Researcher: The target is a DUF1795 domain-containing protein from Pantoea, possibly just one domain of it, and the binder is a 90-residue minibinder.

Target: MNFTQFEARVRQWPAISFTTIILSRHHTDYEIYAIDDSSAVKTRLYLCQADNENHASLLIKQFTFWLMKINAAQRAGQEEKGSTEIPLLSE

Starting binder: SLSEKTKKRFLGRLDIIRKRLAKVVEPYEKGIKPPDESILFVSDYIEKSANKLEKLVNDPKVKQDKAPELLENIEFLEFLIKDQEAQANQ

Folding the sequences together gives this model.
């Protein structure tokens, strides 16, 4: 997943202000979600599954960075959006 | 190729990232701090990514229109090293 794909998925839910990236663990499964941590109802946007805990840590940091860019762009009213075809995360 | 101004700017930022990273990992490499798999894993990722970005910045086939994409990757490494410094100082 690149930034353009991530932003498009987040924008499918314009009424939701995603603020936080979380890891949900189910036995050996590492699932990563974006949530609106400010809402009483925690809507969860599924992003991806990680291979292991270290991979999950990097993905959380990557998605957190991307959320910060999207949220900063909204506050500034103008921000050039970069498209990264391949993130530097281990793949 | 990238402009000389862009090359110097990007290489300078990568050099700073490497210097900050060296300070973060030094206590673990010298055995002053007990091993921390999370810090060392992310630190290894930063080092390898910085080396890859340096090669791309110096690659004559990489044109100026790739500068925004390279900048975004450098900014991500700057975000990561800041997080690593905070984690290592706890």
């Amino acid at each position: 997943m690149n930034f353009t794909q991530f932003e498009a998925r987040v924008r499918q839910w314009p009424a939701i202000s995603f603020t936080t990236i979380i890891l949900s663990r189910h036995h050996t499964d590492y699932e990563i979600y974006a949530i609106d941590d400010s809402s009483a109802v925690k809507t969860r946007l599924y992003l991806c599954q990680a291979d292991n805990e270290n991979h999950a840590s990097l993905l959380i940091k990557q998605f957190t960075f991307w959320l910060m860019k999207i949220n900063a762009a909204q506050r500034a009213g103008q921000e050039e959006k970069g498209s990264t075809e391949i993130p530097l995360l281990s793949e | 190729s990238l402009s000389e101004k862009t090359k110097k700017r990007f290489l300078g930022r990568l050099d700073i990232i490497r210097k900050r990273l060296a300070k973060v990992v030094e206590p673990y490499e010298k055995g002053i701090k007990p091993p921390d798999e999370s810090i060392l894993f992310v630190s290894d990722y930063i080092e390898k990514s910085a080396n890859k970005l340096e090669k791309l910045v110096n690659d004559p086939k990489v044109k100026q229109d790739k500068a925004p994409e390279l900048l975004e990757n450098i900014e991500f490494l700057e975000f990561l090293i800041k997080d690593q410094e905070a984690q290592a100082n706890q």

Where does the binder sit?

Modeller: Its helices 2 and 3 lie against a helical stretch of the target that presents hydrophobic L58, F65 and M68 among polar N54, K61, Q62 and K69. They also reach target loop residue L88. All structures and outcomes here come from computation, not measurement.

Researcher: The starting design is the current lead, and the first variant makes the binder replacements S49V and F79W. S49 in helix 2 grazes target L88, while F79 in helix 3 rests against target K61, F65 and M68. What happens?

Modeller: It ranks worse and is set aside. The binder cannot be placed reliably, so there are no new contacts to interpret. Tryptophan may be too bulky, or branched valine may suit the helix poorly, but their effects cannot be separated.

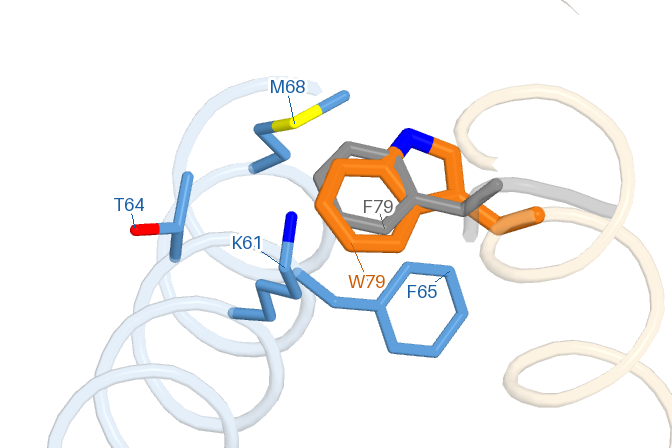
Binder F79W beside target K61, F65 and M68, with the old side chain gray, the new one orange and target residues blue. Here and below, any dashes link polar atoms that lie close in one sampled model; only those that persist from model to model count as bonds in the text.

Researcher: What about E37K with F76L? E37 in helix 2 hydrogen-bonds to target N54, and F76 in helix 3 lies against target K61, Q62 and F65.

Modeller: This variant ranks lower, again without a dependable binding arrangement. Reversing the charge may disturb the bond to N54, and leucine may cover less surface than the ring does. Either could be responsible.

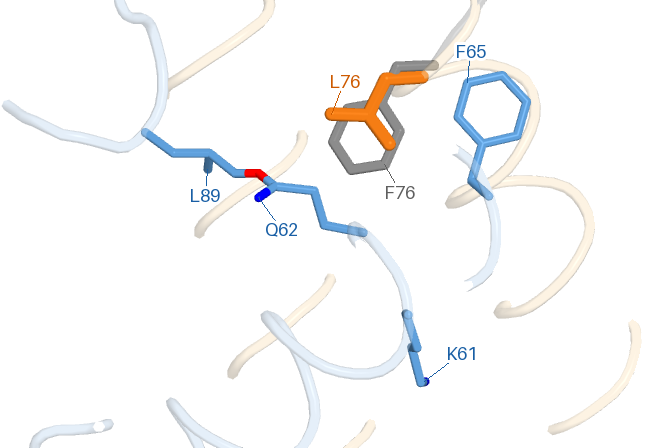
Binder F76L beside target K61, Q62 and F65.

Researcher: Next come L53V and E69L. L53 in helix 2 touches target L88, while E69 in helix 3 has no consistent partner.

Modeller: The pair is predicted to be tolerated, but only variants that rank higher are carried forward. Neither new side chain keeps a target contact, which suggests that the one between L53 and target L88 is dispensable.

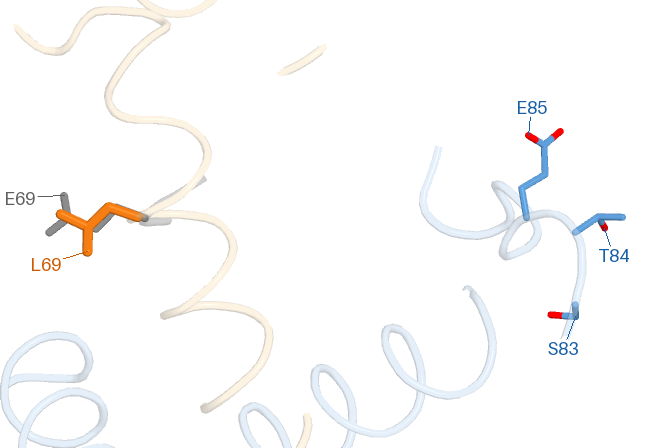
Binder E69L near target S83, T84 and E85.

Researcher: And G12A alone? This glycine is in helix 1, with no lasting target contact.

Modeller: It ranks higher and becomes the current lead. Alanine makes no lasting contact either, so the interface does not explain the gain. It generally favors helices more than flexible glycine does, and may steady the binder's fold.

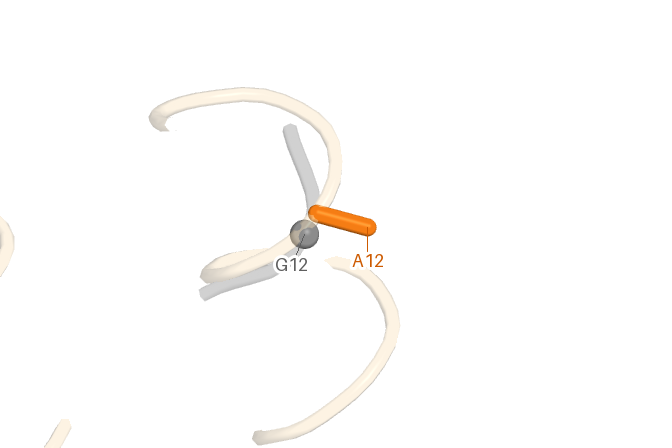
Binder G12A, with no target residue close enough to be drawn.

Researcher: How do V42I and E72I fare? V42 in helix 2 touches target L58. In the current lead, E72 in helix 3 forms a salt bridge with target K69, hydrogen-bonds to W66 and T84, and rests on T84.

Modeller: Predicted affinity is higher, and both are kept. I42 still meets target L58, while I72 lies against target F3. The binder shifts: its E75 now pairs with target K69, its F41 reaches H55, and its F76 reaches L58. Added hydrophobic packing, with the lysine still paired, plausibly outweighs the lost polar bonds, though neither replacement can take sole credit.

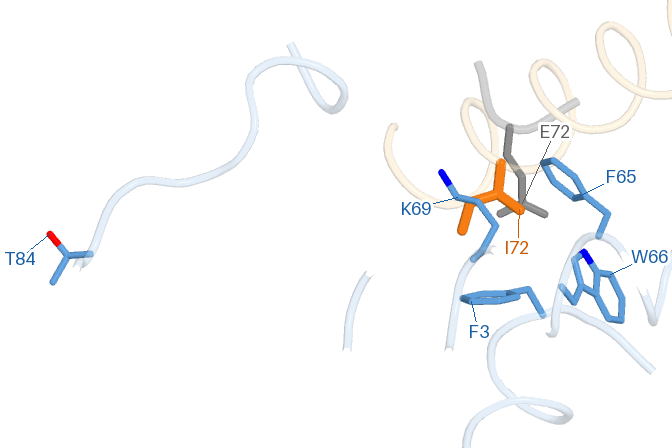
Binder E72I among target F3, F65, W66, K69 and T84.

Researcher: Take T6I, F41Y and K66E. F41 in helix 2 covers target N54, H55 and L58. T6 in helix 1 and K66 in helix 3 have no regular target partners.

Modeller: Together they rank better, and all three enter the current lead. Y41 keeps the same neighbors, I6 brushes target E91, and E66 stays out of contact. Elsewhere, binder E69 now touches target N2 and hydrogen-bonds to T4 and the backbone of F3. That hold on the target's N-terminus may explain the gain, but which replacement promotes it is unclear.

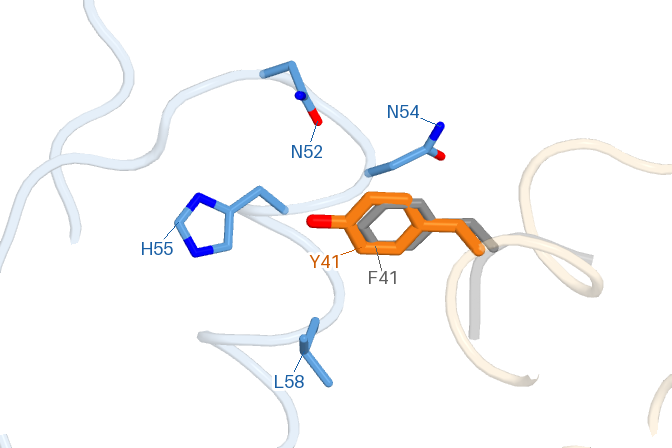
Binder F41Y beside target N52, N54, H55 and L58.

Researcher: What follows from R9M, P68F and E69R? R9 in helix 1 skims target L89. In helix 3, P68 rests on target L88, and E69 engages target N2, F3 and T4.

Modeller: The variant ranks far worse. M9 meets target L89, and F68 spreads over F3, L88 and L89. R69 still touches N2 and bonds to T4, but loses the backbone hydrogen bonds. The binder shifts, separating its E37 from target N54 and its Y41 from N54 and H55. Arginine cannot accept hydrogen bonds as glutamate does, and the new ring may displace the binder, so both are suspects.

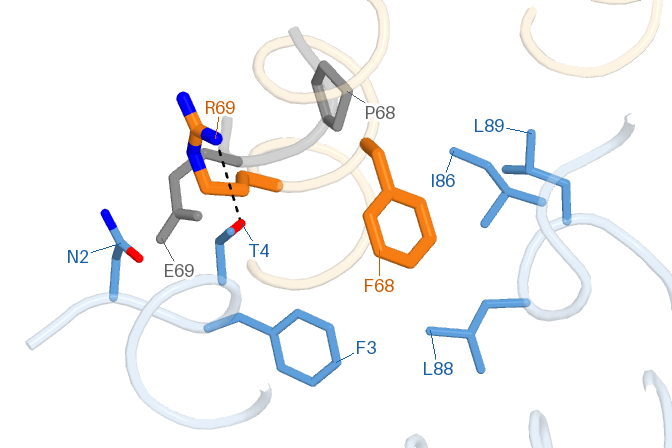
Binder E69R and P68F near target N2, F3, T4, L88 and L89.

Researcher: Consider F10Y with F76S. F10 in helix 1 grazes target L89, and F76 now spans target L58, K61, Q62 and F65.

Modeller: Predicted affinity is lower. Y10 has no persistent contact, and S76 retains only F65. The binder moves, bringing its F79 and D83 against target K61, while its E69 loses N2 and the bond to F3's backbone. Small, polar serine probably cannot fill the ring's place, although F10Y may contribute.

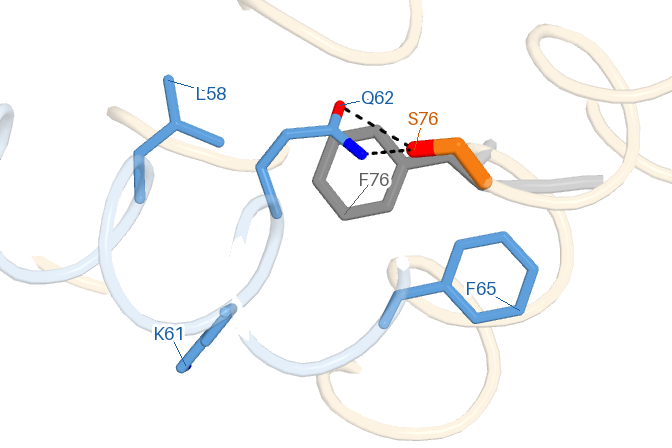
Binder F76S facing target L58, K61, Q62 and F65.

Researcher: What does D83E do? D83 in helix 3 forms a salt bridge with target K61.

Modeller: The ranking is essentially unchanged, so D83 stays. Glutamate makes the same bridge, suggesting that the flexible lysine accommodates either length of acid.

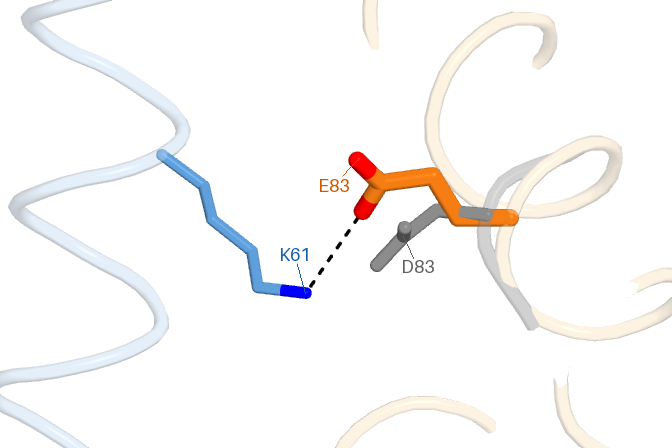
Binder D83E beside target K61.

Researcher: And R9K, where the arginine only skims target L89?

Modeller: It is predicted to be tolerated, without displacing the current lead. K9 hydrogen-bonds to the backbone of target E91. A bond to the very end of a chain, which is often mobile, may be worth little.

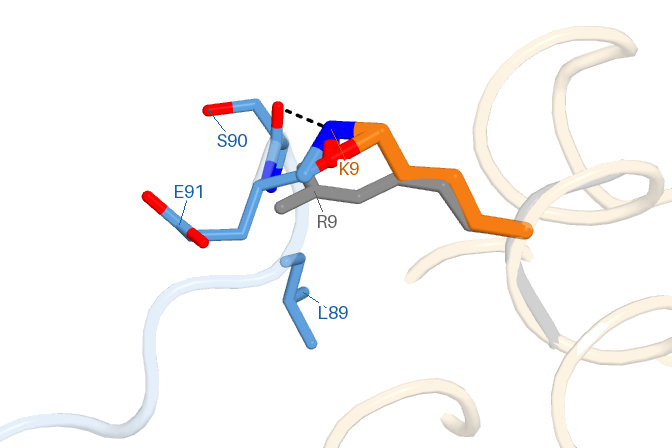
Binder R9K near target L89, S90 and E91.

Researcher: How about F79Y and Q87R, both in helix 3? F79 now rests on target F65, and Q87 lightly touches target K61.

Modeller: This variant ranks about level. Y79 contacts both K61 and F65, while R87 brings a positive charge near K61. Extra packing and repulsion might cancel, or both might be unimportant.

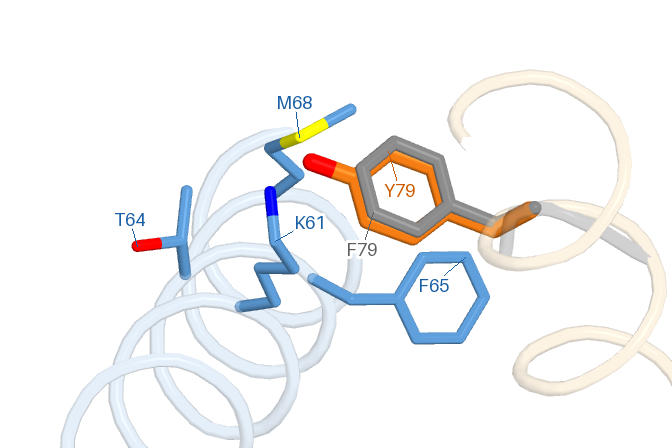
Binder F79Y beside target K61, T64, F65 and M68.

Researcher: Also in helix 3 are A67L, P68Y and F76N. A67 grazes target L88, P68 sits against it, and F76 covers target L58, K61, Q62 and F65.

Modeller: The combination is predicted to be severely damaging. L67 has no stable contact, Y68 moves to target F3, and N76 keeps only F65. In the shifted arrangement, binder Y45 bonds to target Q62, and binder F79 and D83 lean on K61, without making up the loss. Removing the ring at 76 is again a likely cause, and replacing proline 68 with an aromatic residue may add to it.

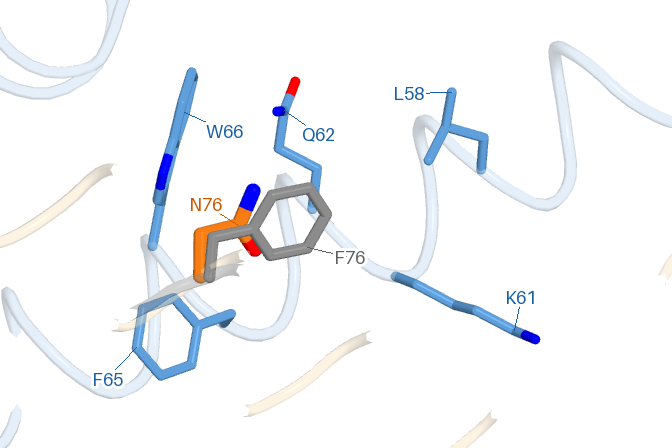
Binder F76N facing target L58, K61, Q62, F65 and W66.

Researcher: What of R13M, A67F and F79L? R13 in helix 1 brushes target L89, A67 brushes L88, and F79 lies on target F65.

Modeller: Predicted affinity is about the same. M13 makes no regular contact, F67 just reaches L89, and L79 still lies on F65. Position 79 appears to manage with a nonaromatic hydrophobic side chain.

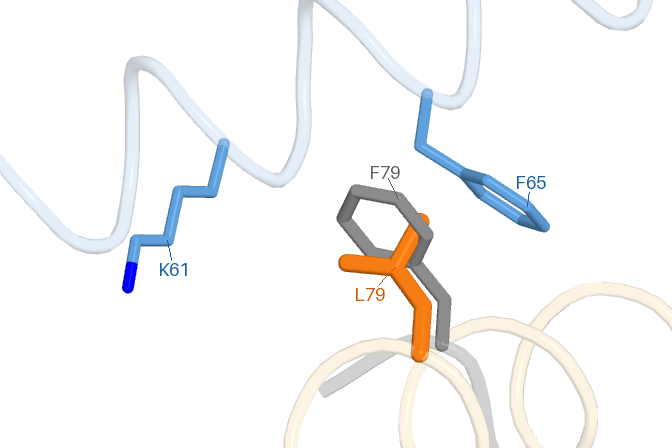
Binder F79L beside target K61 and F65.

Researcher: Suppose R9K and F10A come with L71D. R9 and F10 both graze target L89, while L71 in helix 3 has no consistent target partner.

Modeller: The variant ranks alongside the current lead. K9 has no lasting contact this time, A10 still grazes L89, and D71 settles against it. Binder E75 also presses on target K69. The side facing L89 seems undemanding about side-chain chemistry.

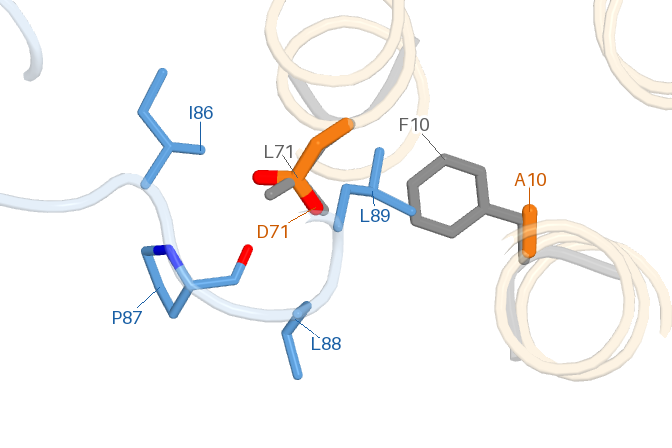
Binder L71D and F10A near target I86, P87, L88 and L89.

Researcher: Does R9L, replacing that same arginine at the edge of target L89, change anything?

Modeller: The ranking holds steady. Leucine finds no stable target contact. With arginine, lysine and leucine ranking alike, position 9 probably contributes little.

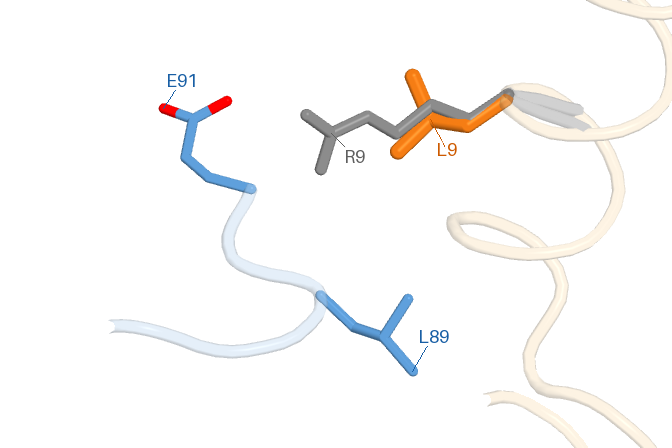
Binder R9L near target L89 and E91.

Researcher: And L80S? L80 in helix 3 lies against target K61.

Modeller: It ranks lower. Serine hardly reaches K61, and a new contact between binder F79 and that lysine does not compensate. This single replacement suggests that the lysine's hydrocarbon stem benefits from hydrophobic cover, although serine may also weaken the helix.

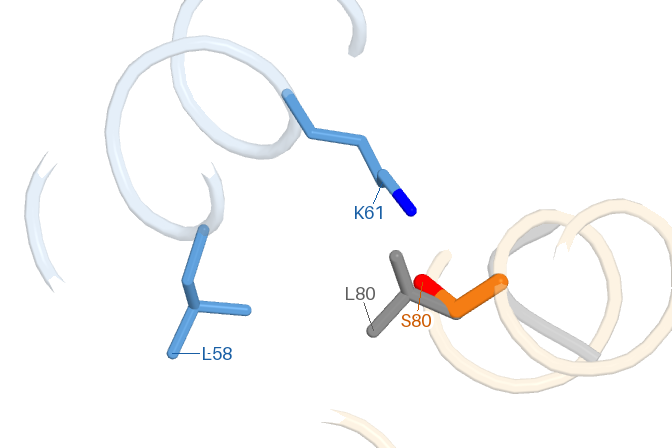
Binder L80S beside target L58 and K61.

Researcher: Which design ranks best overall?

Modeller: The one carrying T6I, G12A, F41Y, V42I, K66E and E72I. It ranks far better than the start, and its interface is predicted with confidence.

Final binder: SLSEKIKKRFLARLDIIRKRLAKVVEPYEKGIKPPDESILYISDYIEKSANKLEKLVNDPKVKQDEAPELLINIEFLEFLIKDQEAQANQ

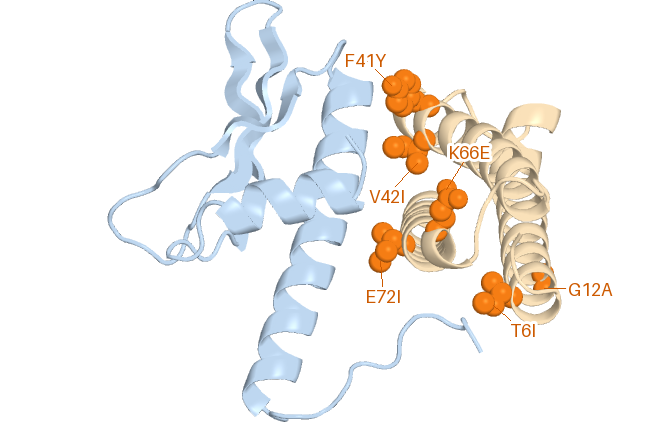
The final complex, with the target pale blue, the binder pale orange and side chains that differ from the start as orange spheres.

Researcher: So what does this target want from a binder?

Modeller: The predictions favor a hydrophobic center. Binder Y41, I42 and Y45 gather around target L58, while F76 spans target L58, K61, Q62 and F65. Binder I72 meets target F3 and K69, and L80 covers K61. Position 79, against target F65, accepts phenylalanine, tyrosine or leucine.

Around that center they favor acidic side chains: binder E37 for target N54, E69 for the N-terminal backbone and T4, E75 for K69, and either acid at 83 for K61. Away from the interface, alanine is preferred to glycine at 12.

They argue against serine at 80 and, less directly because the replacements come in combinations, against smaller residues at 76, aromatics in place of P68, and positive charges at 37 or 69. Extra contacts with target L89 or E91 bring no evident gain by themselves, so the predictions favor preserving the central packing and its acidic rim.